The target is the carrier domain of the reducing polyketide synthase FUB1 from Gibberella moniliformis. The site lies mainly along the domain's first helix and a nearby stretch of helix and loop.

Target sequence: EVYEIVLQQLLEGVSKIIKADVEDMDSRKSLPALGIDSLVAIEIRTWLLKEFQADLSVFDIVSNDPLTGFAKKVMAKS

Starting nanobody (VHH), numbered sequentially rather than by an antibody scheme: QVQLVESGGGLVQAGGSLRLSCAASGFTISDKVNHWYRQAPGKEREWVAAIIGIGGTIHYADSVKGRFTISRDNAKNTVYLQMNSLKPEDTAVYYCNVFEDRPSGKIRLYWGQGTQVTVSA

Structure prediction before any mutation:
Amino acid sequence: EVYEIVLQQLLEGVSKIIKADVEDMDSRKSLPALGIDSLVAIEIRTWLLKEFQADLSVFDIVSNDPLTGFAKKVMAKS
Amino acid sequence: QVQLVESGGGLVQAGGSLRLSCAASGFTISDKVNHWYRQAPGKEREWVAAIIGIGGTIHYADSVKGRFTISRDNAKNTVYLQMNSLKPEDTAVYYCNVFEDRPSGKIRLYWGQGTQVTVSA
């Protein structure tokens, strides 16, 4: 599905922001579980607006949704 | 050993056609997410097309819809991109990419080295 494309792009983008290898990420974890705090979430929000034209709040980004569900949310808001 | 190898790039005049191939070895592509990306000089890498999983569901970027066709030959473990009605703005290095999101949550990501496509006016 299209969300798998978005999931891949999210994993690649987030990994660059936090300076991690994409293959060390886990799609079943939330962004906070991967170590994303509120300050890093601001950077992710800016990136999501730029890359996906998706207007998510910092609260959406720091939610406990697994990345698979988060990708669907990004798709819905783009 | 795991490898993706693109081929089929070259120089073509606007309005022309090229067919790109991406041969995979060391893993099976048929149950994974298969992509073409491209990167023009001085620009960020851009997603072009995908063929997804065993069902072979296909998606395209708006900029290439109606002109490009992605396909896959599972027996040859190869993904193709047929590019018709080429424009100078299609000039880029084209990369194939395979993405696997395993049920465990583990991620595998494979990139080829790219093949140059140049479209002259």
């Amino acid at each position: 599905e299209v969300y798998e494309i978005v999931l891949q792009q999210l994993l690649e983008g987030v990994s660059k922001i936090i300076k991690a290898d994409v293959e060390d990420m886990d799609s079943r974890k939330s962004l906070p579980a991967l170590g994303i705090d509120s300050l890093v979430a601001i950077e992710i929000r800016t990136w999501l607006l730029k890359e996906f034209q998706a207007d998510l709040s910092v609260f959406d980004i720091v939610s406990n949704d697994p990345l698979t569900g988060f990708a669907k949310k990004v798709m819905a808001k783009s | 050993q795991v490898q993706l190898v693109e081929s089929g790039g070259g120089l073509v005049q606007a309005g022309g056609s090229l067919r790109l191939s991406c041969a995979a070895s060391g893993f099976t592509i048929s149950d994974k997410v298969n992509h073409w990306y491209r990167q023009a000089p001085g620009k960020e890498r851009e997603w072009v097309a995908a063929i997804i999983g065993i069902g072979g569901t296909i998606h395209y970027a708006d900029s290439v819809k109606g002109r490009f066709t992605i396909s896959r030959d599972n027996a040859k473990n190869t993904v193709y991109l047929q590019m018709n009605s080429l424009k100078p703005e299609d000039t880029a290095v084209y990369y194939c990419n395979v993405f696997e999101d395993r049920p465990s949550g583990k991620i595998r990501l494979y990139w080829g080295q790219g093949t140059q496509v140049t479209v002259s006016a």

Every statement about binding rests on a prediction of the interface, with structures and outcomes both computed rather than measured. Each mutant is made from, and compared with, the best design so far, called the reference. All mutations are in the binder.

F99→L changes a CDR3 phenylalanine that rests against target Q8 and L11. The mutant comes out behind the starting design in the prediction. The model finds no reliable placement for it, perhaps because leucine covers less of the helix than an aromatic ring does.

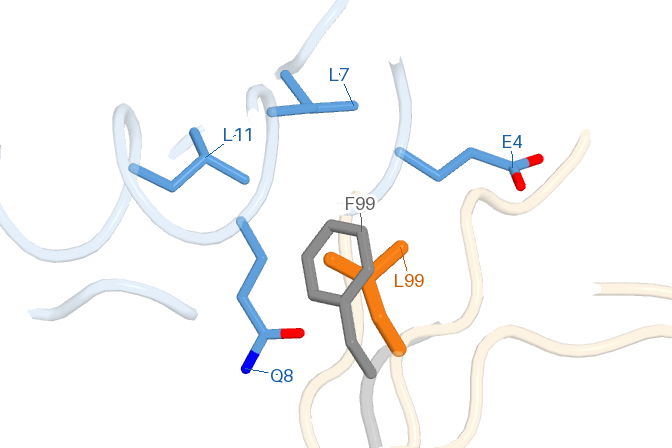
F99→L, with the old side chain in gray, the new one in orange and target E4, L7, Q8 and L11 in blue. Only one of the repeated predictions is pictured each time, with dashes for its possible hydrogen bonds; only those that persist from model to model count as bonds in the text.

V33→Y replaces a CDR1 valine in contact with target E4. Predicted binding is weaker. The binding mode becomes uncertain, and tyrosine may be too large for the space beside the helix.

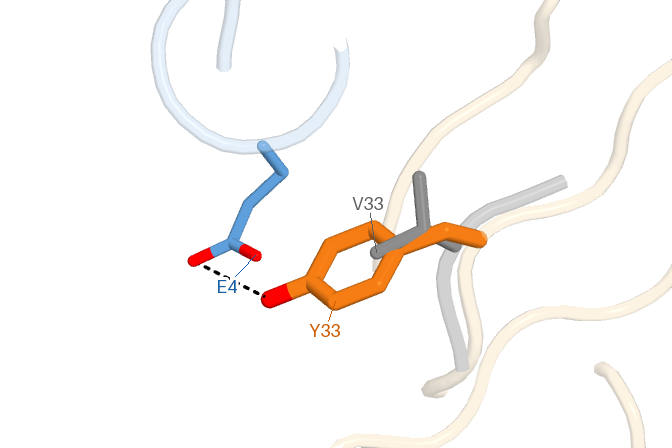
V33→Y beside target E4.

I107→H alters a CDR3 residue lying against target L11 and V22. By the model, this mutant is less likely to bind. No dependable complex emerges; a polar imidazole is plausibly a poor partner for these aliphatic side chains.

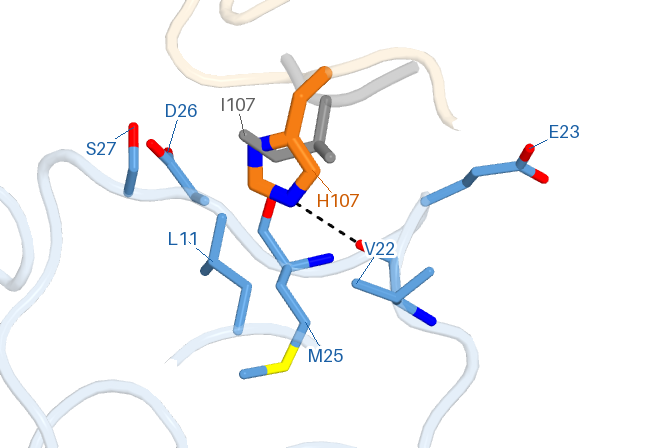
I107→H with nearby target residues, including L11, V22 and E23.

P103→R/S104→F changes neighboring CDR3 residues, of which the proline only grazes target R28 and the serine grazes D26 and R28. The pair is predicted to bind more weakly. Its contacts cannot be assigned with confidence. Positive charge near target R28, added bulk or a looser loop could each contribute.

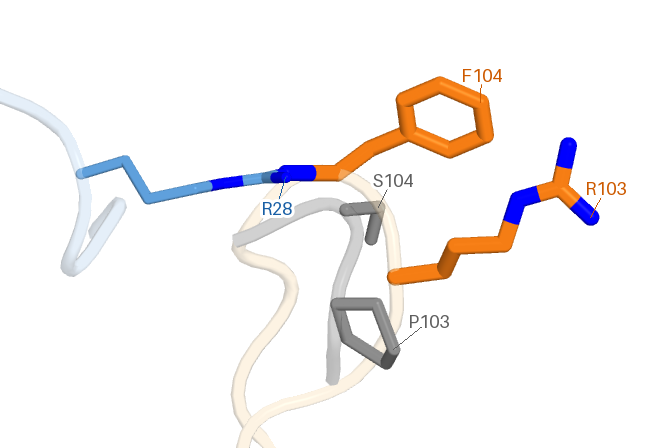
P103→R/S104→F near target R28.

L109→I replaces a CDR3 leucine that touches target E12 and V22 and makes a backbone hydrogen bond to E23. The mutant falls behind in the prediction, leaving the starting design as the reference. It has no well-defined pose. Because the residues are isomers, shape is a likelier cause than hydrophobicity.

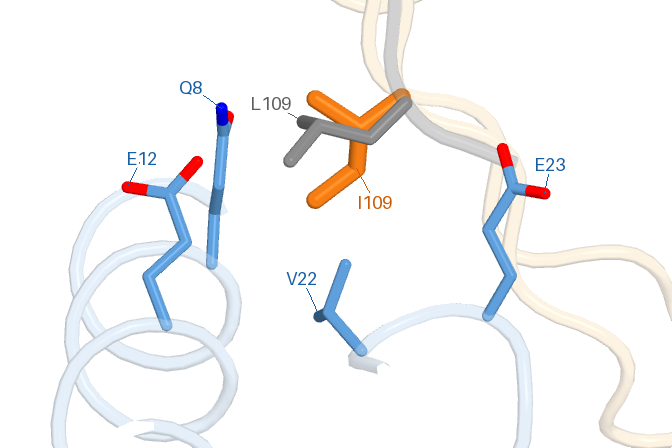
L109→I with target Q8, E12, V22 and E23.

L109→V shortens the same leucine, next to target E12, V22 and E23. Predicted binding is stronger, and this mutant becomes the reference. Valine keeps the V22 contact and the backbone bond to E23 but leaves E12, while binder I52 gains contact with target E4. Valine and isoleucine both branch at the β-carbon, so the benefit probably comes from smaller size rather than branching alone.

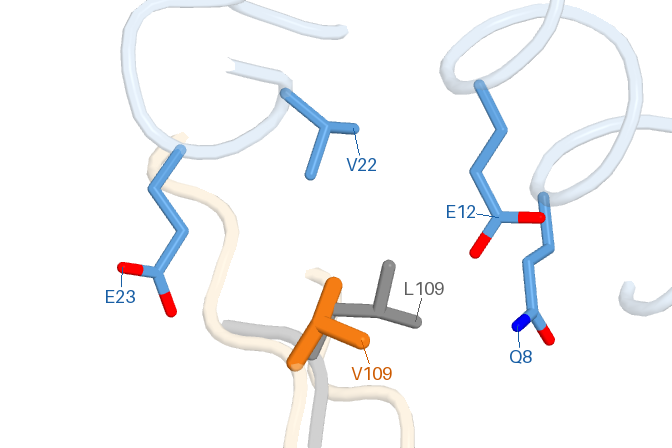
L109→V with target Q8, E12, V22 and E23.

N97→P/V109→L replaces a CDR3 asparagine hydrogen-bonded to target Q8 and restores leucine beside target V22 and E23. The mutant comes out far behind in the prediction. It cannot be placed reliably. Leucine has already compared unfavorably with valine, and proline may add to the cost by removing the side-chain amide and distorting the strand, although it is not tested alone.

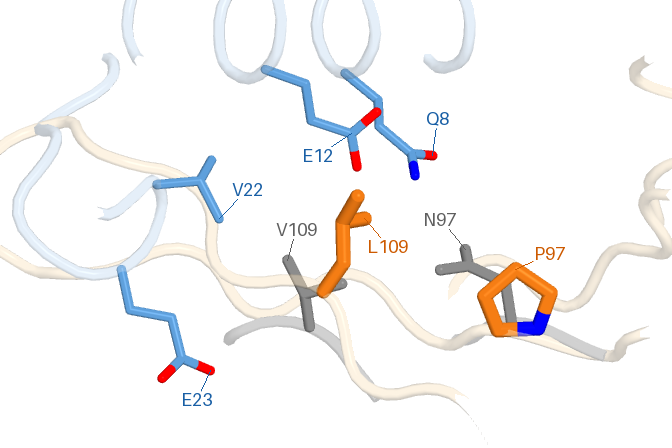
N97→P/V109→L laid onto the earlier design's pose, with target Q8, E12, V22 and E23.

G55→D adds an acidic side chain at a CDR2 position with no lasting target contact. The mutant is predicted to bind more tightly, and D55 is carried forward. The aspartate also stays clear of the target, so direct contacts do not explain the gain.

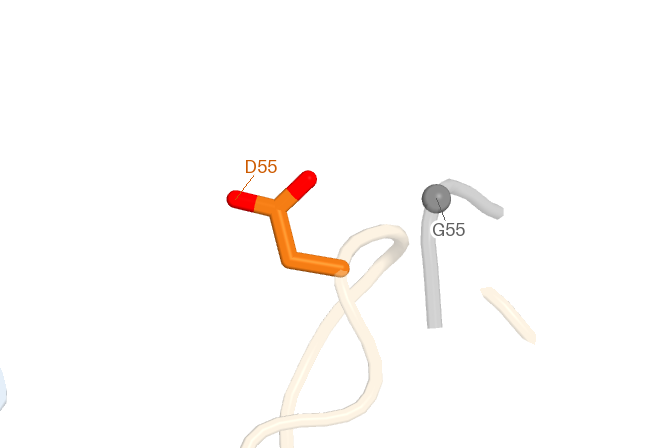
G55→D, with no target residue close enough to be drawn.

P103→S replaces the CDR3 proline, which in the current reference makes a backbone hydrogen bond to target R28. Predicted binding is much weaker, and proline stays. Serine preserves that bond, and binder V109 even regains packing against target V22, so the contacts do not account for the loss. The proline ring may help by restricting the loop's shape.

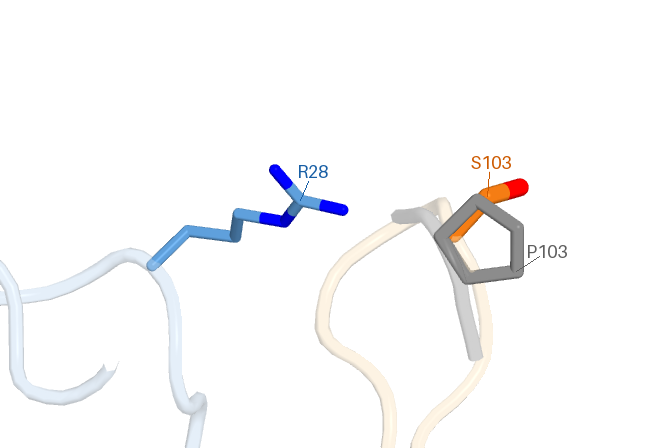
P103→S near target R28.

H35→A trims a CDR1 histidine that lies against target Q8 and hydrogen-bonds to it. The mutant comes out ahead in the prediction and is the new reference. Alanine only brushes target I5, but binder W47 now meets target V2 and I5, and binder A50 also reaches I5. Binder I52 loses target I5, I107 loses V22, and G105 loses its backbone bond to S27. Removing the ring may let the helix settle against the framework, outweighing the lost interactions.

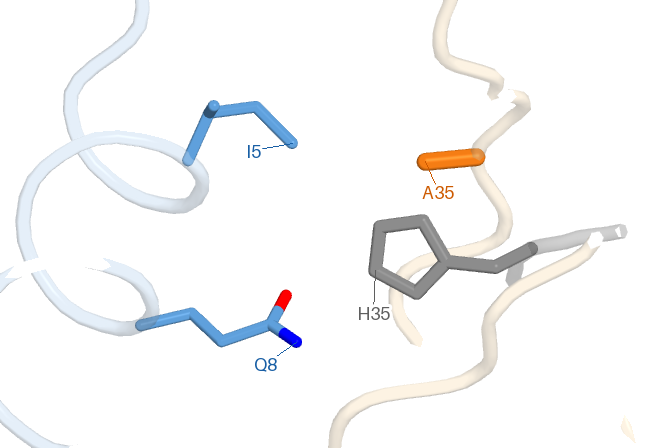
H35→A with target I5 and Q8.

F99→Y adds a hydroxyl to the ring that now covers target L7, Q8 and L11. The model rates this mutant less likely to bind. Tyrosine keeps Q8 and L11 but loses L7. Binder Y37 gains a hydrogen bond to target Q9 and W111 meets E12, while binder I107 and V109 lose their interactions with target E23. Accommodating the hydroxyl may shift CDR3 away from a better fit.

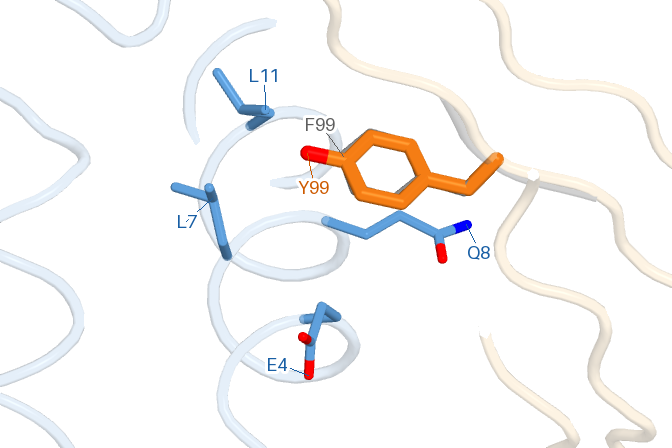
F99→Y with target E4, L7, Q8 and L11.

I54→S puts a small polar residue in place of a CDR2 isoleucine that makes no persistent target contact. Predicted binding is essentially unchanged, and the reference stands. Serine does not engage the target either, which suggests a tolerant position. Binder D62 comes near the like-charged target E1 without evident net cost.

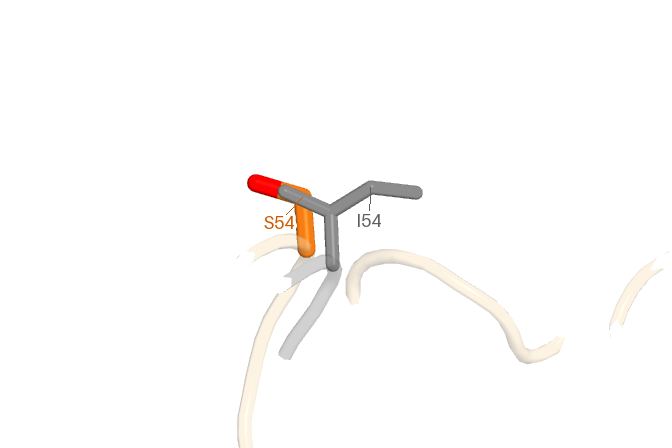
I54→S, with no target residue within drawing distance.

F99→S removes the ring lying across target L7, Q8 and L11. The mutant is predicted to bind far more weakly. The model settles on no convincing arrangement, presumably because a small polar side chain leaves the leucines uncovered.

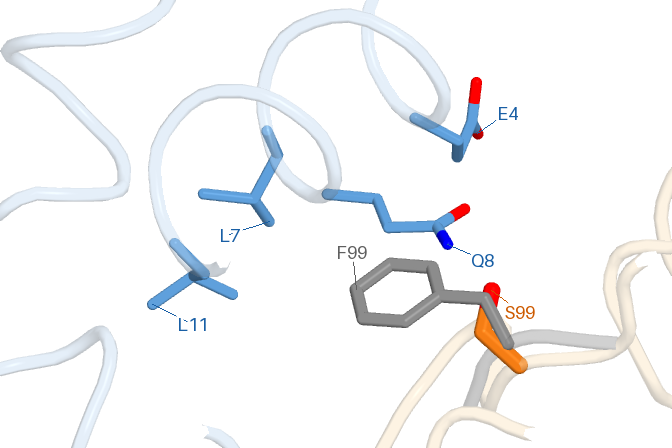
F99→S laid onto the earlier design's pose, with target E4, L7, Q8 and L11.

D101→N/R102→A removes adjacent, opposite charges from CDR3. In the reference, D101 hydrogen-bonds to target S27 and R102 has no stable partner, although both engage target R28 in the starting design. The mutant is more likely to bind, by the model, and both mutations are kept. N101 retains the S27 bond and adds packing against target L7, while A102 remains out of contact. Binder G105 recovers its backbone bond to S27, I107 trades target E23 and M25 for V22, R108 meets E23, and A50 leaves I5. A neutral amide may sit more easily beside leucine, but neither mutation can be credited separately.

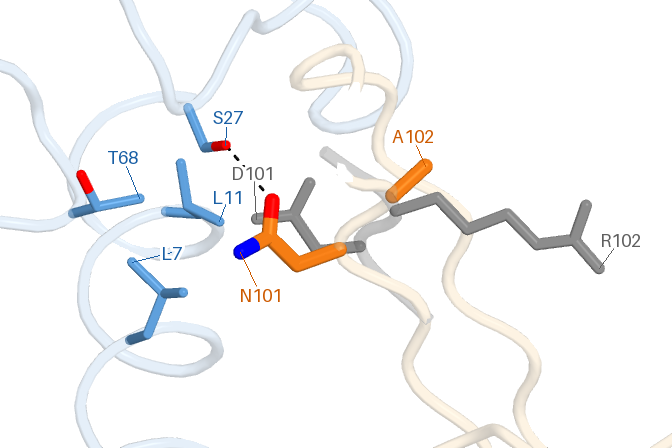
D101→N/R102→A with target L7, L11, S27 and T68.

F99→W enlarges the ring facing target L7, Q8 and L11. Predicted binding is weaker, so phenylalanine remains. Tryptophan keeps those contacts, reaches target E4 and hydrogen-bonds to Q8, while binder R108 loses target E23. Extra contacts need not mean a better fit, and the larger ring may displace the rest of CDR3.

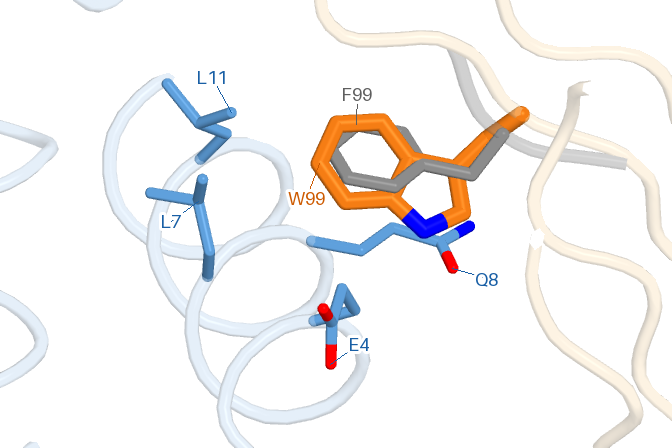
F99→W with target E4, L7, Q8 and L11.

G105→S adds a side chain to the CDR3 glycine whose backbone hydrogen-bonds to that of target S27. By the model, the mutant is much less likely to bind. That bond disappears, as do the interactions of binder N101 with target L7, S104 with R28 and R108 with E23. In their place, binder Y37 hydrogen-bonds to target Q9, K106 forms a salt bridge with D24, and I107 touches M25. Glycine probably permits a turn that serine cannot easily adopt.

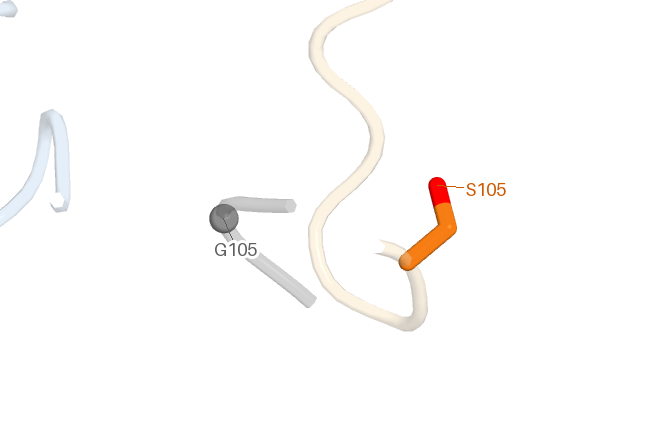
G105→S, with the old binder laid onto the new pose and no target residue near enough to be drawn.

R108→K exchanges a CDR3 arginine resting against target E23 for another basic residue. The mutant comes out about level in the prediction and is not carried forward. Lysine only skims E23, suggesting that close packing here contributes little.

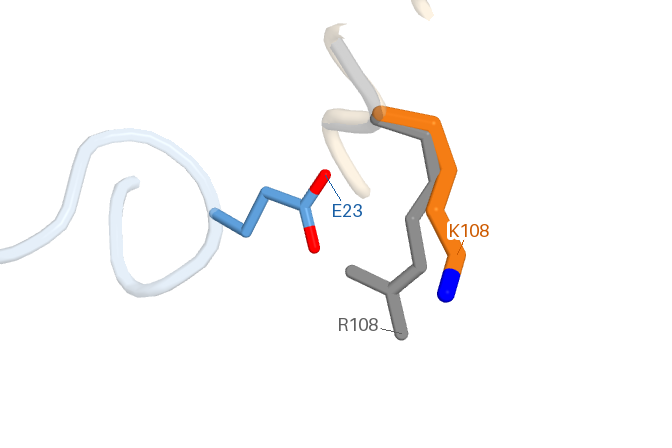
R108→K beside target E23.

The best design overall is H35→A/G55→D/D101→N/R102→A/L109→V. It is predicted to bind far more tightly than the starting nanobody, and its interface is modelled with confidence.

Final sequence: QVQLVESGGGLVQAGGSLRLSCAASGFTISDKVNAWYRQAPGKEREWVAAIIGIDGTIHYADSVKGRFTISRDNAKNTVYLQMNSLKPEDTAVYYCNVFENAPSGKIRVYWGQGTQVTVSA

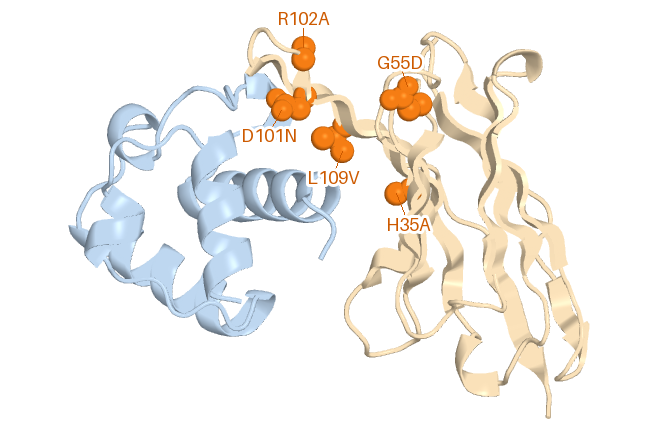
The final complex, with the target in pale blue, the binder in pale orange and side chains that differ from the start as orange spheres.

The predictions favor a binder that covers the target's first helix with closely fitted side chains. Binder F99 lies over target L7, Q8 and L11, and phenylalanine is preferred to leucine, serine, tyrosine and tryptophan. Binder V33 and I52 meet target E4, W47 covers V2 and I5, and H59 touches V2, while N97 and W111 hydrogen-bond to target Q8 and E12, respectively. Modest size is favored at several binder positions: valine over tyrosine at 33, alanine over histidine at 35, and valine over leucine or isoleucine at 109.

Along the neighboring stretch, the predictions favor aliphatic I107 against target L11 and V22, and a CDR3 shaped for backbone hydrogen bonds from binder S104, G105 and V109 to target R28, S27 and E23, respectively. They prefer the neutral N101/A102 pair and, for reasons the contacts do not reveal, D55. The substitutions tried at binder positions 54 and 108 make little difference. By the model, the changes most to be avoided are serine in place of F99, P103 or G105, and proline at 97 combined with leucine at 109.